Design review of a minibinder against a 4VR domain protein

The surface that the binder covers is mostly helical and largely hydrophobic, edged with polar side chains and loops. It belongs to a bacterial 4-vinyl reductase 4VR domain-containing protein. The structures and binding effects described here come from prediction, and are presumably reasonable guesses, but none is a measurement.

Target sequence: MSLKRDFSLDNETFRHYLNDHAVVMHSHHYLALITKLAEDLGDIGGPQLLRDIVEESMLPIFNDYIEKNGLTTPLQKINVGKEYYSVYGLGKIKIGGTEAGGEACLVRSHIDEGWIRKWGPYSKPINHFTCGFVAAMFSAAFGKPAKSYIVTETEGMAVNGNEGTFSVTLT

Starting binder, 64 residues: HDEDEEDEEEIEEAFEKAMEALVKREDPRELIEFLEKYVKDIDFDFIRIAVRLMKELAKRLGFL

Here is the predicted structure of the unmutated complex.
Amino acid sequence: MSLKRDFSLDNETFRHYLNDHAVVMHSHHYLALITKLAEDLGDIGGPQLLRDIVEESMLPIFNDYIEKNGLTTPLQKINVGKEYYSVYGLGKIKIGGTEAGGEACLVRSHIDEGWIRKWGPYSKPINHFTCGFVAAMFSAAFGKPAKSYIVTETEGMAVNGNEGTFSVTLT
Amino acid sequence: HDEDEEDEEEIEEAFEKAMEALVKREDPRELIEFLEKYVKDIDFDFIRIAVRLMKELAKRLGFL
């Protein structure tokens, strides 16, 4: 089932909206840079901060869509995040699981591809943004608060060029 | 306005300078405050997420 994509422009403020949330779609340049910033400051917890911030940012957007569109099954709900991932231009993600957890697979990743293009392959997974995004998808799908799921990038596309994989576990 | 286009360039420059300051462990507060004002009414954007990350990193470095 496809995500509703109600794009609008507010004629008074000239702000763009997607499904009633104000959006600005700056270039994907910022995605590569925020990932690098998180990694460069790994000694003070940059990666975990990025995961937490992304989860906190996305969870209310997913919950609002679910509520406004009357979605009732976990499969419908988890699919919301999959479609937003594509609409935001982040890539193509497969995702599945139950309330106890699940898995995700990145078929296409703008973040990982951008990283490889700018800095080459890396020694460990770097897609912290997607970890936070997937955590929000599961919390929204199963009606839980932020930080209910731990998401680990088990195979990093930036490491070996293969599809990225993620493991999701309920805390 | 043409001011909106100049604001976009200012935002990009401030973002890059704030990122550089954080990596160098230099004071990013003035740049972060400027960026926060820009993103306060945005629900989603990669730069909004970046500003929140910068603010939390600045706190951990003792600037905030």

The binder lays its third helix along target Ile34, Leu37, Leu49 and Ile53, while its first helix covers target Tyr30 and Leu33. Each round makes swaps in the template, meaning the best design so far, and is judged against it.

For the round 1 variant, p.Ala50Val, p.Leu53Phe and p.Leu57Ile, we'd expect weaker binding than the template's. All lie in helix 3. Val50 still meets target Ile34, and the larger Phe53 adds target Ile34 and Gly46 to leucine's contacts, but Ile57 loses target Leu37. Valine and isoleucine branch close to the backbone, which may suit this helix poorly, though no single swap can be blamed.

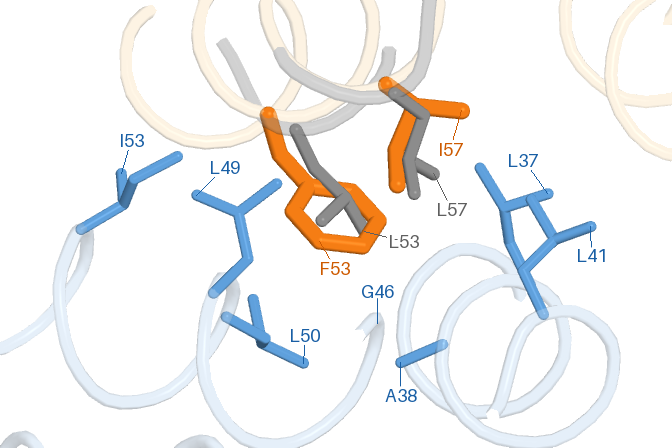
Swaps p.Leu53Phe and p.Leu57Ile near target Leu37, Leu49 and Ile53, with old side chains gray, new ones orange and target residues blue. The close-ups each come from a single predicted structure, whose polar contacts are dashed; the discussion ignores those that don't recur across predictions.

According to the prediction, round 2's p.Ile47Leu, p.Glu56Ala and p.Leu64Arg make the binder no better or worse at holding the target. Leu47 keeps target Tyr30, Ala56 keeps target Leu49, and position 64 has no lasting contact either way. Binder Tyr38 loses its hydrogen bond to target His26 at no apparent cost.

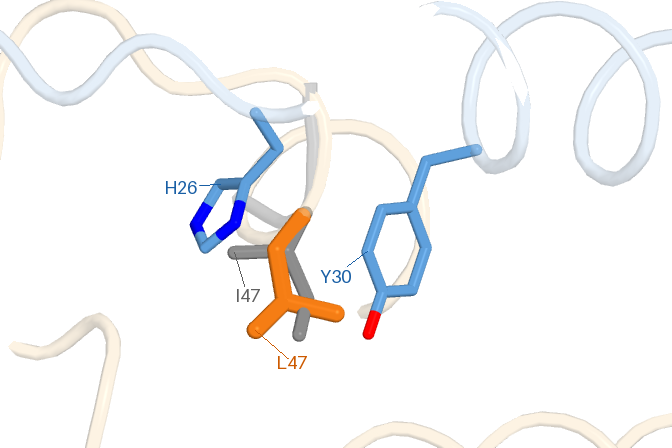
Swap p.Ile47Leu beside target His26 and Tyr30.

In round 3, p.Leu22Tyr, p.Tyr38Trp and p.Asp43Glu are predicted to weaken binding. Tyr22 extends from target Leu37 to Leu41, but Trp38 leaves target His26. In the loop before helix 3, the longer Glu43 gives up aspartate's contact with target His21 and hydrogen bonds to target Ala22, which may loosen this edge.

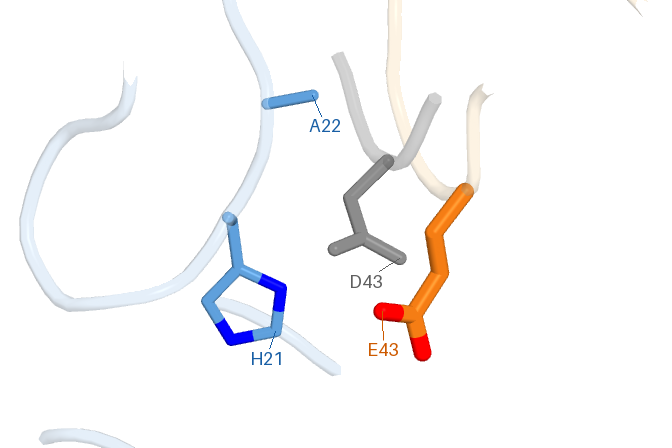
Swap p.Asp43Glu beside target His21 and Ala22.

Round 4 combines p.Arg48Glu, p.Leu57Tyr and p.Leu61Asn, which are strongly detrimental to predicted binding. Position 48 only grazes target Ser57 in either form. Tyr57 keeps target Leu41 and Ile44 but loses Leu37 and Leu49, and polar Asn61 draws back from target Ile44. Poorer coverage of this hydrophobic patch is the likely cost.

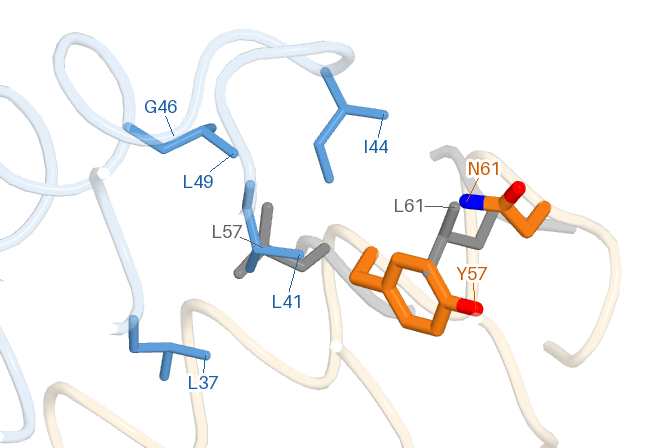
Swaps p.Leu57Tyr and p.Leu61Asn among target Leu37, Leu41, Ile44 and Leu49.

Compared with the template, round 5's p.Phe15Tyr, p.Phe46Leu and p.Glu56Lys produce equivalent modelled binding. Tyr15 loses target Ile34 but gains a hydrogen bond to the backbone of target Tyr30. Leu46 trades target Leu90 for His26 while keeping Leu31 and Phe129, and Lys56 adds target Ile53. The gains and losses may simply balance.

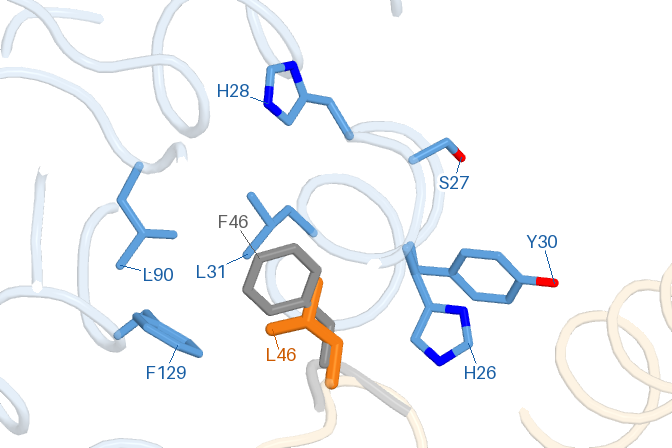
Swap p.Phe46Leu near target His26, Leu31, Leu90 and Phe129.

Carrying p.Phe15Ile, p.Leu57Ile and p.Leu61Glu, the round 6 complex appears as stable as the template in the prediction. Ile15 retains only target Tyr30, Ile57 keeps target Leu37 and Leu41 but loses Ile44 and Leu49, and Glu61 merely brushes the surface. The contacts do not explain why this thinner packing is tolerated.

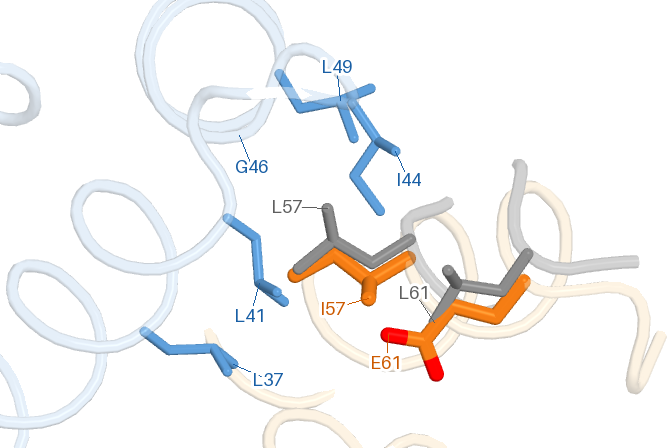
Swaps p.Leu57Ile and p.Leu61Glu near target Leu37, Leu41 and Ile44.

For round 7's p.Glu16Arg, p.Leu22Asp and p.Met54Phe, we'd expect binding far weaker than the template's. Arg16 loses glutamate's hydrogen bond to target His29. Phe54 still rests on target Leu37, but Asp22 hardly reaches that residue. A charge in place of leucine beside such a hydrophobic patch is a plausible penalty.

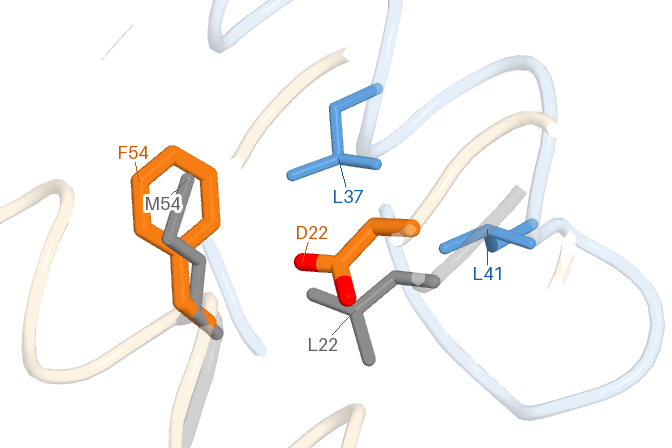
Swaps p.Leu22Asp and p.Met54Phe beside target Leu37 and Leu41.

According to the prediction, round 8's p.Asp43Glu, p.Phe46Pro and p.Met54Gln make the binder much worse at holding the target. Glu43 hydrogen bonds to target His21 but loses Ala22. Pro46 keeps target Leu31 without reaching Leu90 or Phe129, and polar Gln54 retreats from target Leu37. Helix 3 thus sheds hydrophobic contact in separate places, which probably matters.

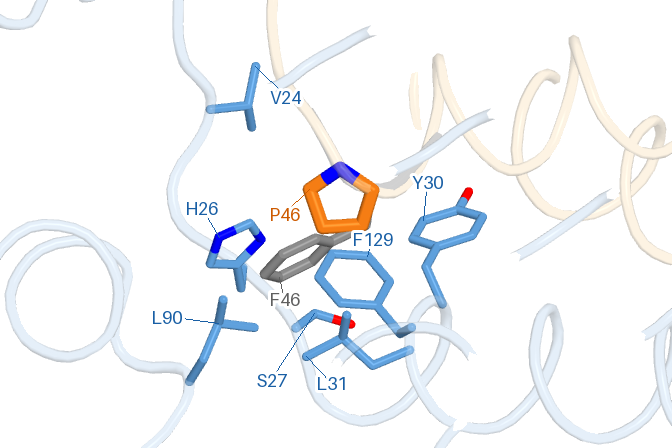
Swap p.Phe46Pro near target Leu31, Leu90 and Phe129.

In round 9, p.Asp43Pro, p.Glu56Val and p.Leu57Asn are predicted to weaken binding sharply. Pro43, which has no backbone hydrogen to donate, loses the bonds to target Ala22 and lies against target Arg15. Val56 keeps target Leu49. Asn57 loses target Leu37 and Leu49, and its amide seems a poor partner for target Leu41 and Ile44, which it still touches.

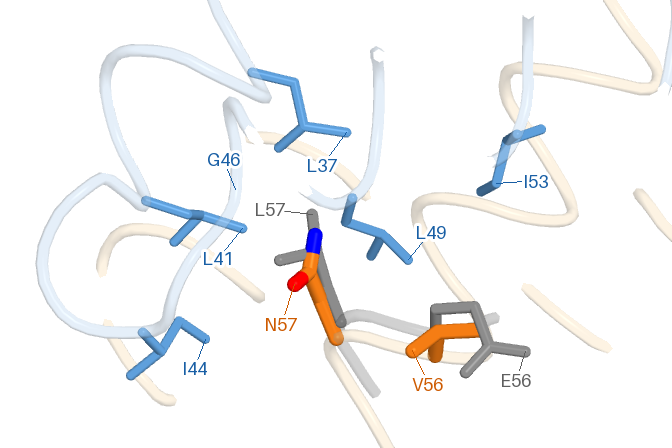
Swaps p.Leu57Asn and p.Glu56Val near target Leu37, Leu41, Ile44 and Leu49.

Round 10 brings p.Phe15Gln, p.Phe46Leu and p.Leu57Arg, which are highly detrimental to predicted binding. The binder cannot be placed with confidence, so its new contacts are unknown. Since Leu46 is tolerated in round 5, suspicion falls on polar Gln15 and charged Arg57, each replacing a side chain that covers hydrophobic target residues.

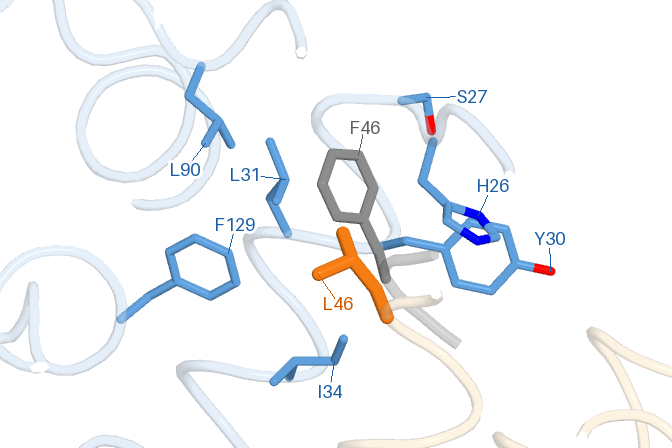
Swap p.Phe46Leu with target Leu31, Leu90 and Phe129.

Relative to the template, round 11's p.Glu12Gln, p.Phe46Leu and p.Leu53Phe produce tighter modelled binding, and this design becomes the template. Gln12 stays on target Tyr30, while Phe53 again adds target Ile34 and Gly46. The binder shifts, taking Leu46 from target Leu31, Leu90 and Phe129 to Tyr88, which binder Asp45 now hydrogen bonds. Both Leu46 and Phe53 appear in earlier variants without a gain, so the benefit may depend on the combination or on Gln12.

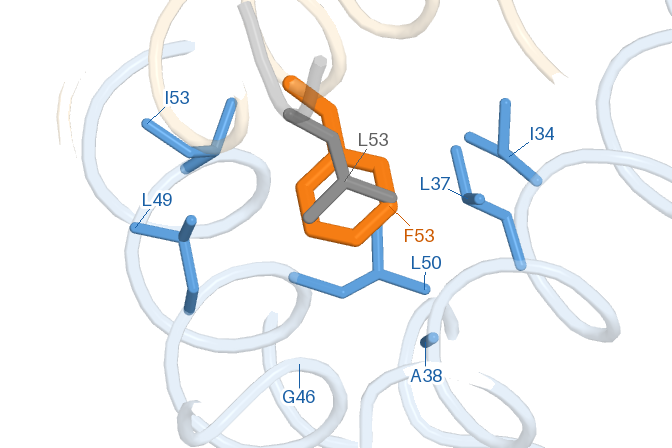
Swap p.Leu53Phe among target Ile34, Leu37, Gly46, Leu49 and Ile53.

With p.Glu30Pro, p.Ile47Leu and p.Leu64Ile, the predicted round 12 complex appears as stable as the new template. Positions 30 and 64 make no sustained contact before or after, and Leu47 covers target Tyr30 as isoleucine does, so little changes at the interface.

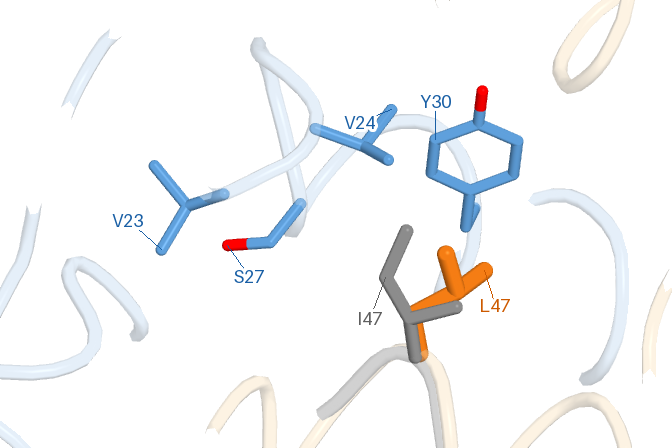
Swap p.Ile47Leu near target Val24, Ser27 and Tyr30.

For the round 13 variant, p.Ile49Trp, p.Ala50Glu and p.Leu57Met, we'd expect much weaker binding than the template's. Trp49 spreads onto target Ile34, Leu50, Ile53 and Val54. Glu50 leaves target Ile34 for Tyr30 and a hydrogen bond to His26, and Met57 trades target Leu37 for Gly46. The binder moves, and its Phe15 loses target Leu33 and Ile34. Added bulk and charge in the middle of the interface probably disrupt the fit.

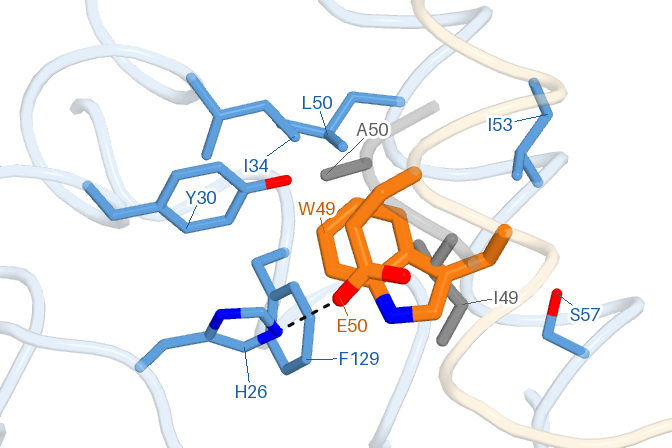
Swaps p.Ile49Trp and p.Ala50Glu near target His26, Tyr30, Ile34 and Ile53.

According to the prediction, round 14's p.Lys40Ala, p.Asp43Gly and p.Lys59Glu leave the binder's hold on the target about the same. None of these positions makes a lasting contact before or after; in this template, Asp43 has already left target Ala22. The binder shifts and its Asp45 loses target Tyr88, suggesting that this bond is dispensable.

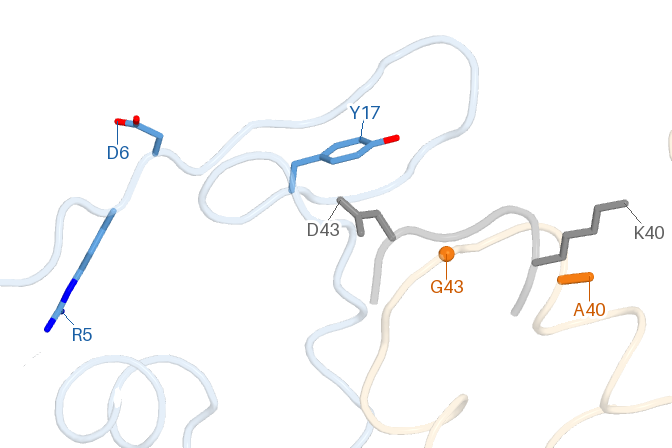
Swaps p.Asp43Gly and p.Lys40Ala with target Arg5, Asp6 and Tyr17.

In round 15, p.Ile42His, p.Asp45Asn and p.Ile47Val are predicted to leave binding essentially unchanged. His42 only skims target Arg15. Asn45 gives up the hydrogen bond to target Tyr88 and most of its packing there and on target Ile61, while Val47 keeps target Tyr30 and adds Val24. This edge again seems forgiving.

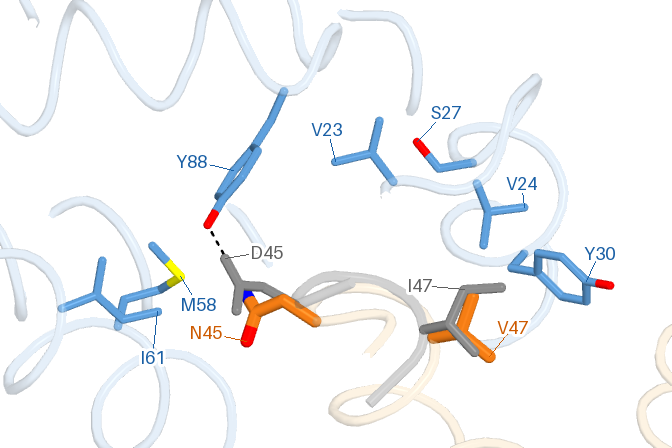
Swaps p.Asp45Asn and p.Ile47Val near target Val24, Tyr30, Ile61 and Tyr88.

Round 16 introduces p.Met19Val, p.Phe44Asp and p.Ile47Leu, which are beneficial for predicted binding and are carried forward. Val19 keeps target Leu37 but releases Leu33, and Leu47 stays on target Tyr30. Asp44 replaces a ring lying against target Val23 and Ser27 with a hydrogen bond to that serine. An aspartate just before helix 3 might also stabilize the helix's start. Leu47 brings no gain in earlier combinations, which points toward the other swaps without separating them.

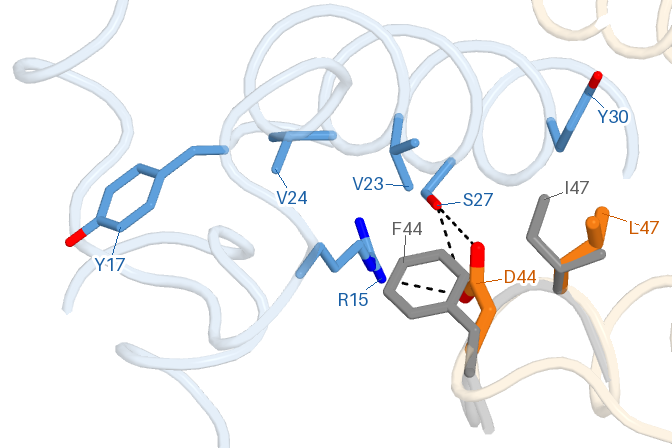
Swaps p.Phe44Asp and p.Ile47Leu near target Val23, Ser27 and Tyr30.

The round 16 design is the best overall, with a confidently modelled interface and predicted binding far better than the starting binder's. It carries p.Glu12Gln, p.Phe46Leu and p.Leu53Phe from round 11, together with p.Met19Val, p.Phe44Asp and p.Ile47Leu.

Final binder: HDEDEEDEEEIQEAFEKAVEALVKREDPRELIEFLEKYVKDIDDDLLRIAVRFMKELAKRLGFL

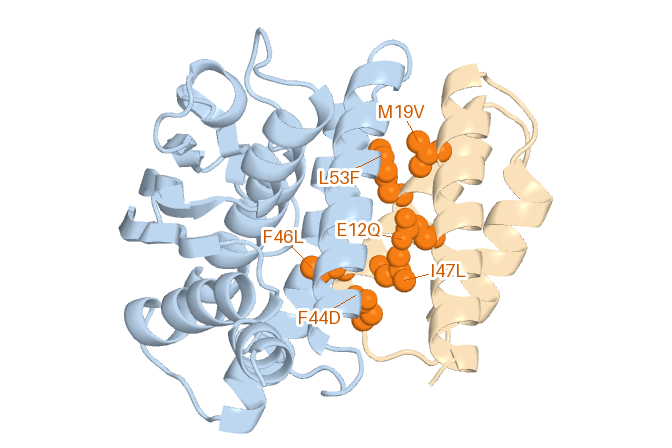
The whole final complex, with the target pale blue, the binder pale orange and side chains that differ from the start as orange spheres.

The predictions favor a hydrophobic helix face over target Ile34, Leu37, Leu41 and Leu49, though grouped swaps leave individual preferences tentative. At its center, the best design has binder Phe53, flanked by small Ala50, aliphatic Ile49 and Leu57. Leucine is the safest choice at 57, where isoleucine is tolerated in one combination. Binder Phe15, Val19, Leu22 and Leu47 extend the hydrophobic cover across target Tyr30, Leu33 and Leu37, and Leu46 meets target Tyr88 and Leu90.

Around this core, the favored design uses polar partners: binder Gln12 for target His26, Glu16 for target His29 and Asp44 for target Ser27. Binder Arg25 and Arg52 form salt bridges with target Asp43 and Glu56, and binder Arg60 bonds to the backbone of target Ile44 and Gly45, although none of these arginines is varied here. Binder positions 30, 40, 56, 59 and 64 appear permissive. The predictions argue against combinations that put strongly polar or charged side chains at binder positions 15, 22, 50, 54 or 57, tryptophan at 49 or proline at 46.